RimP is a bacterial factor that helps the small ribosomal subunit mature, and the target here is the Longimonas protein, or possibly one domain of it. The site is a helix lying beside a β-strand, offering nonpolar patches, charged side chains and exposed backbone.

Target sequence: MPNDASAPTTLDEKIRAVVASVLRPTEYFLVDIEIRGHRGTRVVEIFVDGDDGIGHDDLAAISRDVGFELDVDEVVPGSYTLDVSSPGIKRPLTAPRQYQKNVGRELRIKYDDPDDGSTQYDVVTLTAADNETVTIELPSGSTHTLPYHAIERAKIELPW

Starting nanobody sequence: QVQLVESGGGLVQPGGSLRLSCAASGSFSSIHEMGWYRQAPGEQRESVASMTSDGTATYADSVKGRFTISRDNAKNTVALQMNSLKPEDTAVYYCHAMIMDRNSARQYWGQGTQVTVSS

Computed backbone of the complex, before any changes:
């Protein structure tokens, strides 16, 4: 069933602004926001992380501060549930800082080939990342430097 | 999944006392923090008192010395003893719990109970 809460750009943008404000004096960063449900039943999920992870006390503090600021500004209409989490290792990477902290790891990645635009699906080594681009090394030894908009999805490749 | 059930609100004269109680039920391992918030008409919701599972209590300046929070971790209950009540304490009081699991912090609220301090 489609979820209205996942769509509103204005609500998403307002929540992101609150989270950015709360995180600014900290070492933590916003990974992603997911909004589900309808007015009165919304669930606001906020994913945060740090370069060395994030501990339980800091998650609790961030949750408290975000909740307070959302209420002060009446950002979310109606009743809602607030869930502040660190992403699990299986969650796709979305923020440039997540790529930066994982340089040296293997990724399972879906991306557009920078030369011909074709969609590619590979397990690669992440060799570099900055605020604008990611460099990957294919099993062949070939490398690509990708802008983030060329990456549809990337996950840490796990040993199984 | 988690419900907070409050009791103990009501009408009281200035200088009187009330005791609020809240019990958590549902599926959870343990509760990181339980406490009380209040909201007067036209005001923002404010923290009144909270207690972590290790027994550390925090109070708003406006209630220190008059209110006492207590917690029974085994029963997952929190109580607020409110003494020397003033008209300024009139508000809806909400039970609050923060439950931590693995990698998340989730907040739950009770339905609220009205406290009215009036002659």
């Amino acid at each position: 069933m489609p979820n209205d809460a996942s769509a509103p750009t204005t609500l998403d943008e307002k929540i992101r602004a609150v989270v950015a404000s709360v995180l600014r004096p900290t070492e933590y960063f916003l990974v992603d926001i997911e909004i589900r449900g309808h007015r009165g039943t919304r669930v606001v999920e906020i994913f945060v992380d740090g370069d060395d992870g994030i501990g339980h006390d800091d998650l609790a503090a961030i949750s408290r501060d975000v909740g307070f600021e959302l209420d002060v500004d009446e950002v979310v209409p109606g009743s809602y549930t607030l869930d502040v989490s660190s992403p699990g290792i299986k969650r796709p990477l979305t923020a440039p800082r997540q790529y930066q902290k994982n340089v040296g790891r293997e990724l399972r990645i879906k991306y557009d080939d920078p030369d011909d635009g074709s969609t590619q699906y590979d397990v690669v080594t992440l060799t570099a990342a900055d605020n604008e681009t990611v460099t990957i090394e294919l099993p062949s030894g070939s490398t690509h430097t990708l802008p983030y908009h060329a990456i549809e999805r990337a996950k840490i490749e796990l040993p199984w | 999944q988690v419900q907070l059930v409050e009791s103990g609100g009501g009408l009281v004269q200035p200088g009187g006392s009330l005791r609020l109680s809240c019990a958590a039920s549902g599926s959870f391992s343990s509760i990181h923090e339980m406490g009380w918030y209040r909201q007067a008409p036209g005001e923002q919701r404010e923290s009144v008192a909270s207690m972590t599972s290790d027994g550390t209590a925090t109070y708003a300046d406006s209630v220190k010395g008059r209110f006492t929070i207590s917690r029974d971790n085994a029963k997952n209950t929190v109580a607020l003893q409110m003494n020397s009540l003033k008209p300024e304490d009139t508000a809806v009081y909400y039970c609050h719990a923060m439950i931590m699991d693995r990698n998340s912090a989730r907040q739950y609220w009770g339905q609220g109970t009205q406290v009215t301090v009036s002659s």

Numbering runs sequentially along each chain, not by an antibody scheme. None of these binders has been made or assayed, and all structures and binding effects are computed.

At the start, the binder's CDR3 loop supplies most contacts. Its M98, M100 and A105 rest on the target helix around H56, L59, A60 and R64, while N103 and A105 pair with the target backbone at S86 and V84. Salt bridges join binder E33, in CDR1, to target R64, and binder R106 to target D83. Each step alters the parent sequence, meaning the best design up to that point.

## Step 1: positions 33, 98 and 106

The substitutions are E to D at position 33, M to L at position 98 and R to V at position 106. The variant ranks higher and becomes the parent sequence. The shorter D33 keeps the salt bridge to target R64, and L98 covers target A60 and R64 as methionine did. V106 gives up the salt bridge to target D83 but still lies against it. Binder S104 now hydrogen-bonds to that aspartate, and binder H32 to target D57. This step alone cannot apportion the credit.

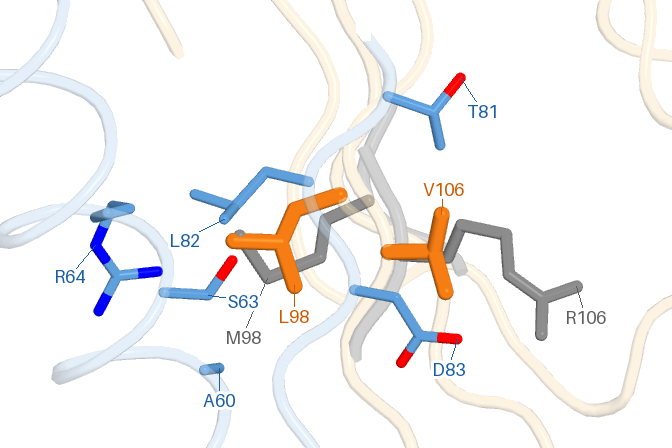
M to L at position 98 and R to V at position 106 near target A60, R64 and D83, with old side chains gray, new ones orange and target residues blue. The close-ups each come from a single predicted structure, whose polar contacts are dashed; only those that persist from model to model count as bonds in the text.

## Step 2: positions 33, 102 and 103

D to E at position 33 comes with R to A at position 102 and N to G at position 103 in CDR3. By the model, this design is less likely to bind. The salt bridge to target R64 and the backbone bond to target S86 survive, but the hydrogen bonds from binder position 102 to target H56 and from binder H32 to target D57 disappear. Those losses, or a looser loop, may be responsible.

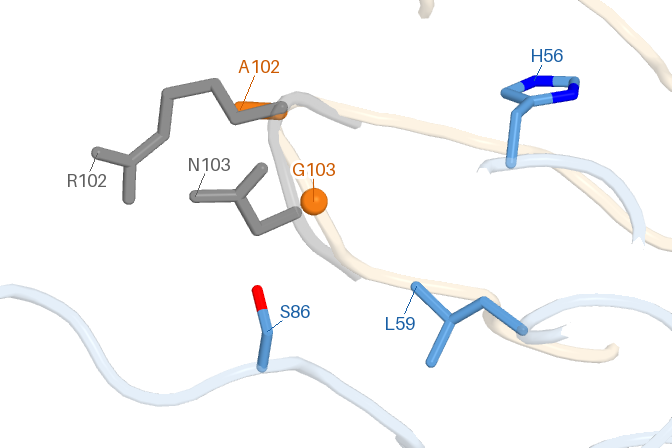
N to G at position 103 and R to A at position 102, with target H56, L59 and S86.

## Step 3: position 105

A to L at position 105 ranks far lower. The parent's alanine touches target L59 while its backbone pairs with target V84, and with leucine the model finds no reliable placement for the binder. A branched side chain may fit poorly where helix and strand meet.

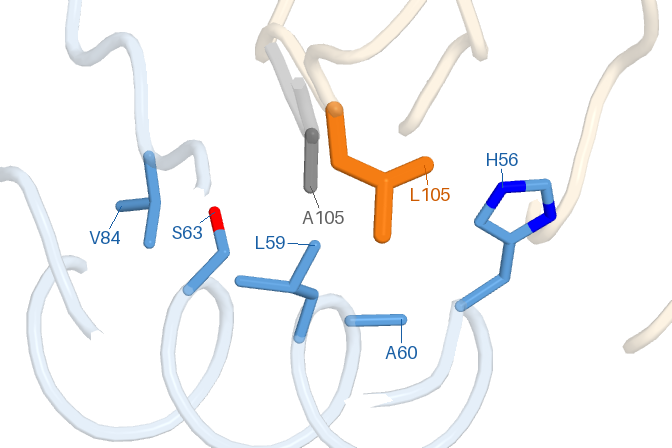
A to L at position 105, with target L59, A60, S63 and V84.

## Step 4: positions 33, 104 and 105

This step combines D to R at position 33, S to E at position 104 and A to V at position 105. Predicted binding is much weaker, and no dependable complex emerges. Each change is suspect: R33 would face the like charge of target R64, E104 that of target D83, and V105 adds branching beside target L59.

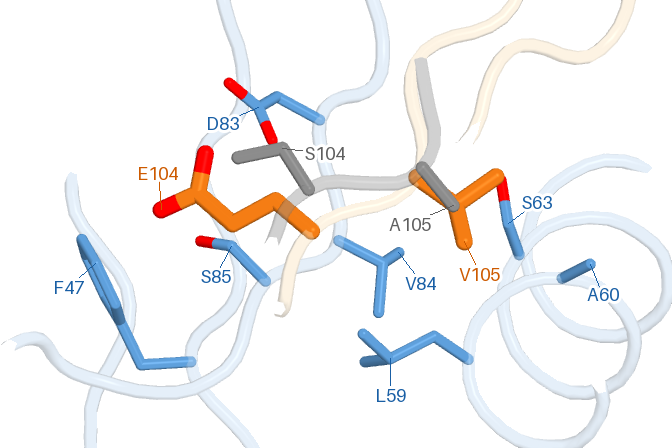
A to V at position 105 and S to E at position 104, laid onto the parent's pose near target L59, D83 and V84.

## Step 5: position 106

Restoring arginine, V to R at position 106, gives a design that ranks lower. The salt bridge to target D83 returns, along with contact to target T81. However, binder A105 leaves target L59, and binder Q107 loses its backbone bond to target L82. Valine, which favors strand geometry, may hold this stretch in place better, and it probably contributed to the gain in step 1.

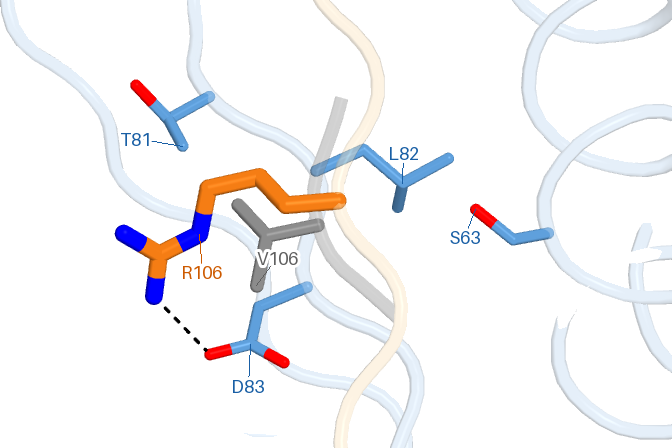
V to R at position 106, with target T81, L82 and D83.

## Step 6: position 106

With V to L at position 106, the binder is predicted to bind more weakly. Leucine lies against target D83 just as valine does, so the contacts do not explain the drop. Valine's branching next to the backbone may matter more than nonpolar character alone.

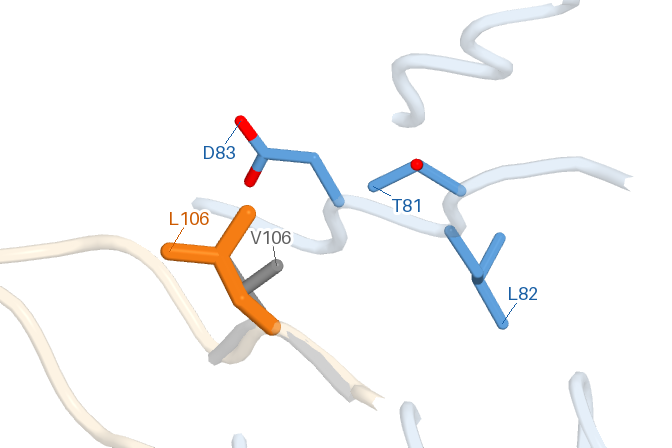
V to L at position 106, with target T81, L82 and D83.

## Step 7: positions 33, 102 and 106

D to Y at position 33, R to Y at position 102 and V to M at position 106 together make binding far less likely, by the model. The binder has no convincing pose. Y33 cannot form the salt bridge to target R64, and M106 lacks valine's branching beside target D83, but neither effect can be separated from that of Y102.

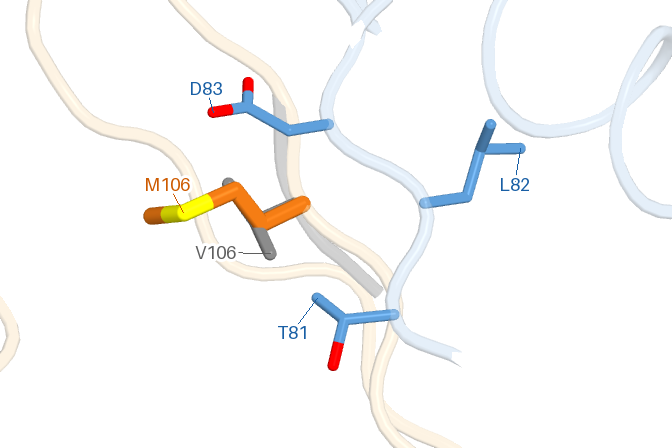
V to M at position 106, with target T81, L82 and D83.

## Step 8: positions 100, 104 and 107

Here the changes are M to N at position 100, S to N at position 104 and Q to L at position 107. The design ranks much lower, with its docking uncertain. In the parent, M100 covers target H56 and L59, S104 bonds to target D83, and Q107 bonds to both the side chain and backbone of target S63. Leucine's side chain cannot hydrogen-bond and asparagine offers little nonpolar surface, so several supports may go at once.

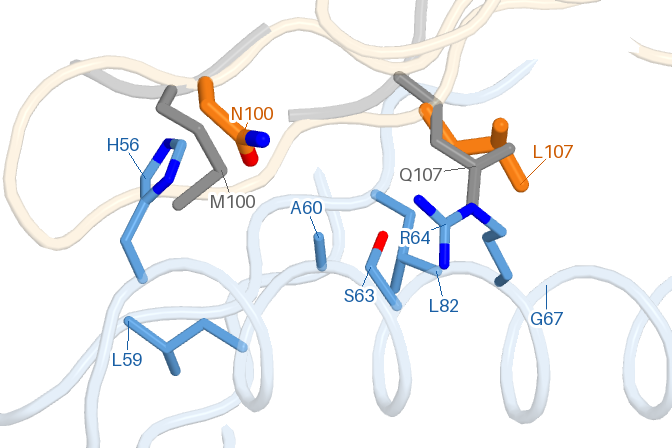
Q to L at position 107 and M to N at position 100, with target H56, L59, S63 and L82.

## Step 9: positions 98, 103 and 107

L to W at position 98 is joined by N to Q at position 103 and Q to N at position 107. The variant is predicted to bind far more weakly, and the model cannot settle on a complex. Tryptophan may crowd target A60 and R64, while the shorter amide at binder position 107 may fall short of target S63.

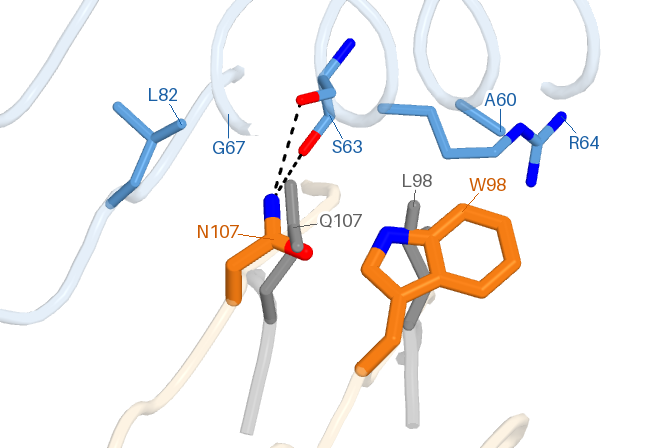
Q to N at position 107 and L to W at position 98, with target A60, S63 and R64.

## Step 10: position 105

A to F at position 105 ranks lower. The ring spreads over target H56, L59 and A60 and the backbone bond to target V84 holds, but binder H32 loses its bond to target D57. Since phenylalanine keeps a pose where the smaller leucine does not, shape seems to matter as well as size. Neither matches alanine.

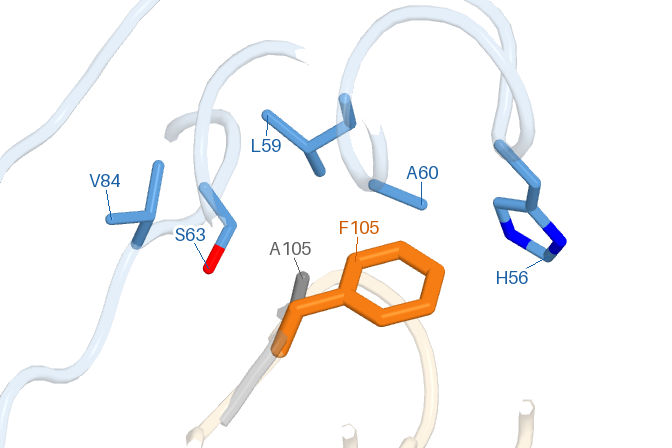
A to F at position 105, with target H56, L59, A60 and V84.

## Step 11: position 98

After L to Y at position 98, the model rates binding as much less likely. Leucine's fit against target A60 and R64 gives way to no well-defined pose. This space takes methionine or leucine but appears too tight for a rigid ring, consistent with the tryptophan variant.

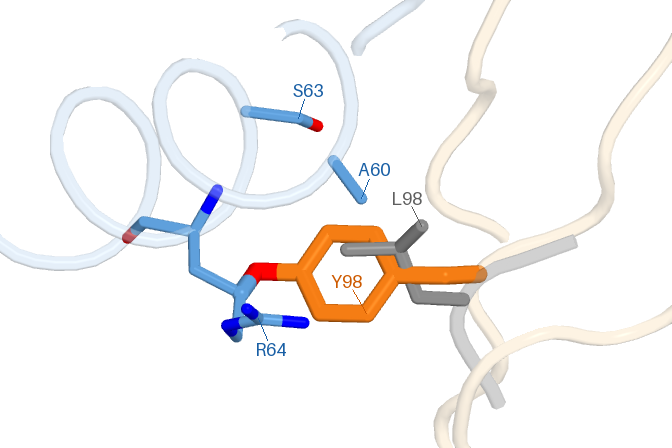
L to Y at position 98, with target A60, S63 and R64.

## Step 12: position 104

S to F at position 104 ranks far lower. Serine's hydrogen bond to target D83 is no longer possible, and the binder cannot be placed with confidence. A bulky ring between residues that pair with the target backbone may obstruct that pairing.

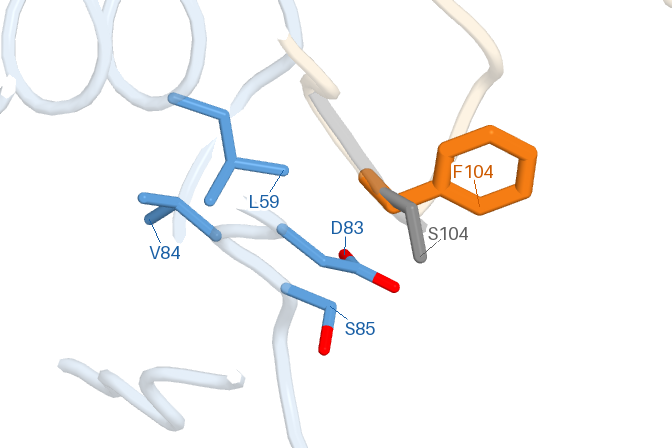
S to F at position 104, with target D83, V84 and S85.

## Step 13: position 106

Predicted binding weakens with V to K at position 106. Lysine touches target D83, as valine does, without forming a salt bridge. Like arginine and leucine, it may support the extended backbone less well than valine.

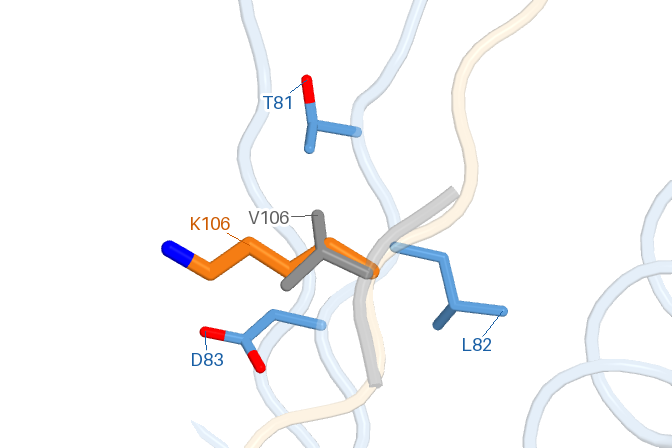
V to K at position 106, with target T81, L82 and D83.

## Step 14: position 100

M to F at position 100 leaves the ranking about level, and the parent sequence is retained. The ring keeps methionine's contacts with target H56 and L59 and adds A60. Binder N103 gains a hydrogen bond to target H56, while binder L98 loses touch with target R64, so gains and losses may cancel.

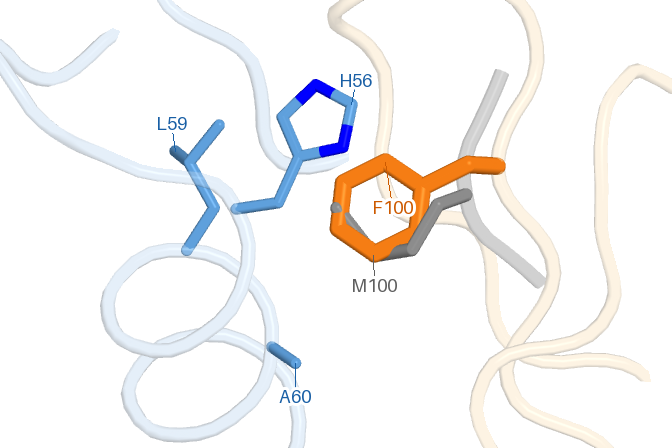
M to F at position 100, with target H56, L59 and A60.

## Step 15: position 101

D to G at position 101, in CDR3, is more likely to bind, by the model, and is carried forward. The aspartate has no stable target contact, and glycine only grazes target H56. Binder S104 trades its bond to target D83 for contact with S85, and binder H32 loses its bond to target D57. These contacts do not account for the gain; glycine may ease the loop's turn or remove an unhelpful charge.

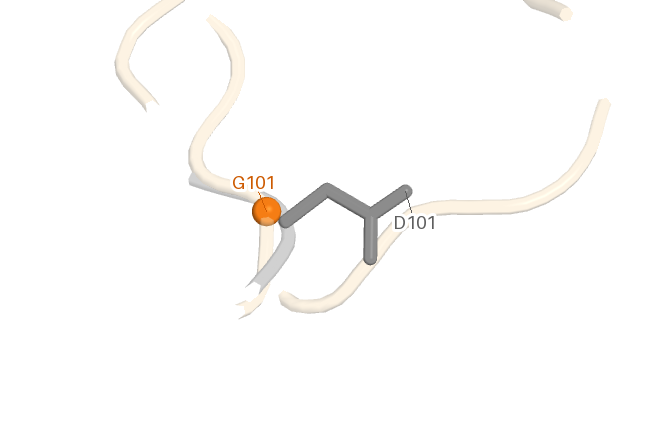
D to G at position 101, with no target residue close enough to be drawn.

## Step 16: positions 33, 103 and 106

D to E at position 33, N to G at position 103 and V to R at position 106 produce a design that ranks far below the parent sequence. No trustworthy pose remains, although each substitution has appeared in a variant that docked. With G101 present, another glycine may leave the loop too mobile to pair with target S86, compounding the loss of valine.

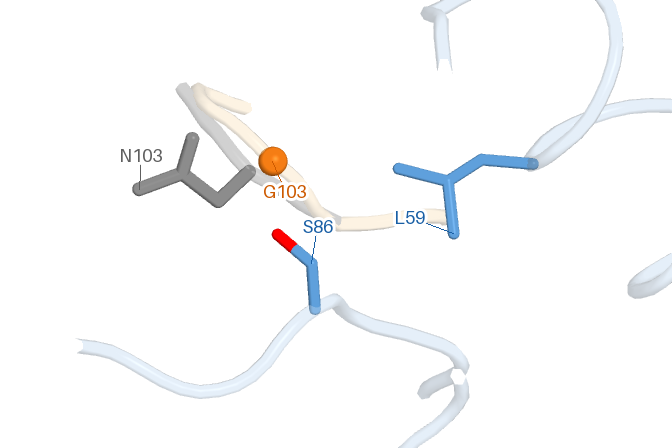
N to G at position 103, with target L59 and S86.

## Step 17: position 32

H to E at position 32, in CDR1, is predicted to bind more tightly and becomes the parent sequence. Histidine lies against target A60 and hydrogen-bonds to R64, whereas glutamate only brushes target H56 and R64. Binder R102 also loses its bond to target H56. The contacts leave the improvement unexplained, though longer-range attraction to target R64 is plausible.

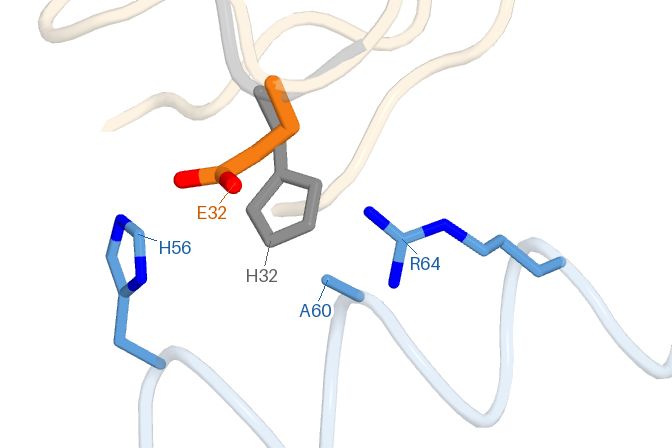
H to E at position 32, with target H56, A60 and R64.

## What the target favors

The best design keeps D33, L98 and V106 from step 1, G101 from step 15 and E32 from step 17. It ranks far higher than the starting nanobody, with moderate confidence in its predicted interface.

Final sequence: QVQLVESGGGLVQPGGSLRLSCAASGSFSSIEDMGWYRQAPGEQRESVASMTSDGTATYADSVKGRFTISRDNAKNTVALQMNSLKPEDTAVYYCHALIMGRNSAVQYWGQGTQVTVSS

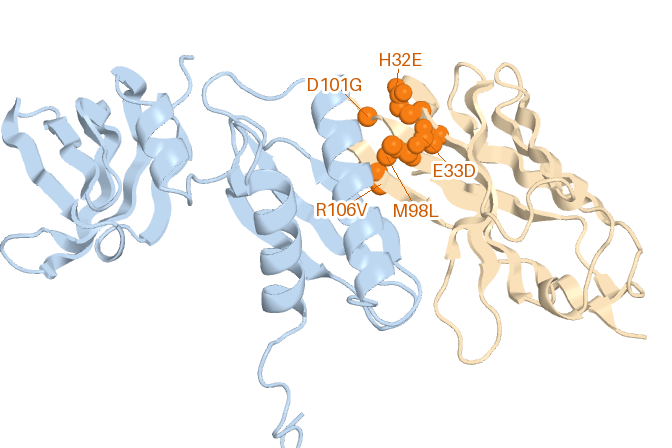
The final complex, with the target pale blue, the binder pale orange and side chains that differ from the start as orange spheres.

The predictions favor a CDR3 that runs along the target strand, with binder N103, A105 and Q107 bonding to the backbone of target S86, V84 and L82. This stretch does best with small residues at 104 and 105, valine at 106, and glutamine at 107 to reach target S63.

Against the target helix, the model prefers leucine at binder position 98, accepts methionine or phenylalanine at 100, and favors acidic residues at 32 and 33 near target R64. Glycine suits binder position 101. Binder Q44, R45, Y108 and W109 extend the interface to target D71, E74, Y80 and T81, though no step varies them.

The predictions argue against aromatic rings at binder positions 98 and 104, enlarging A105, and giving up V106 for a positive charge opposite target D83. Here, an added contact or salt bridge appears to be worth less than a loop that sits well against the target backbone.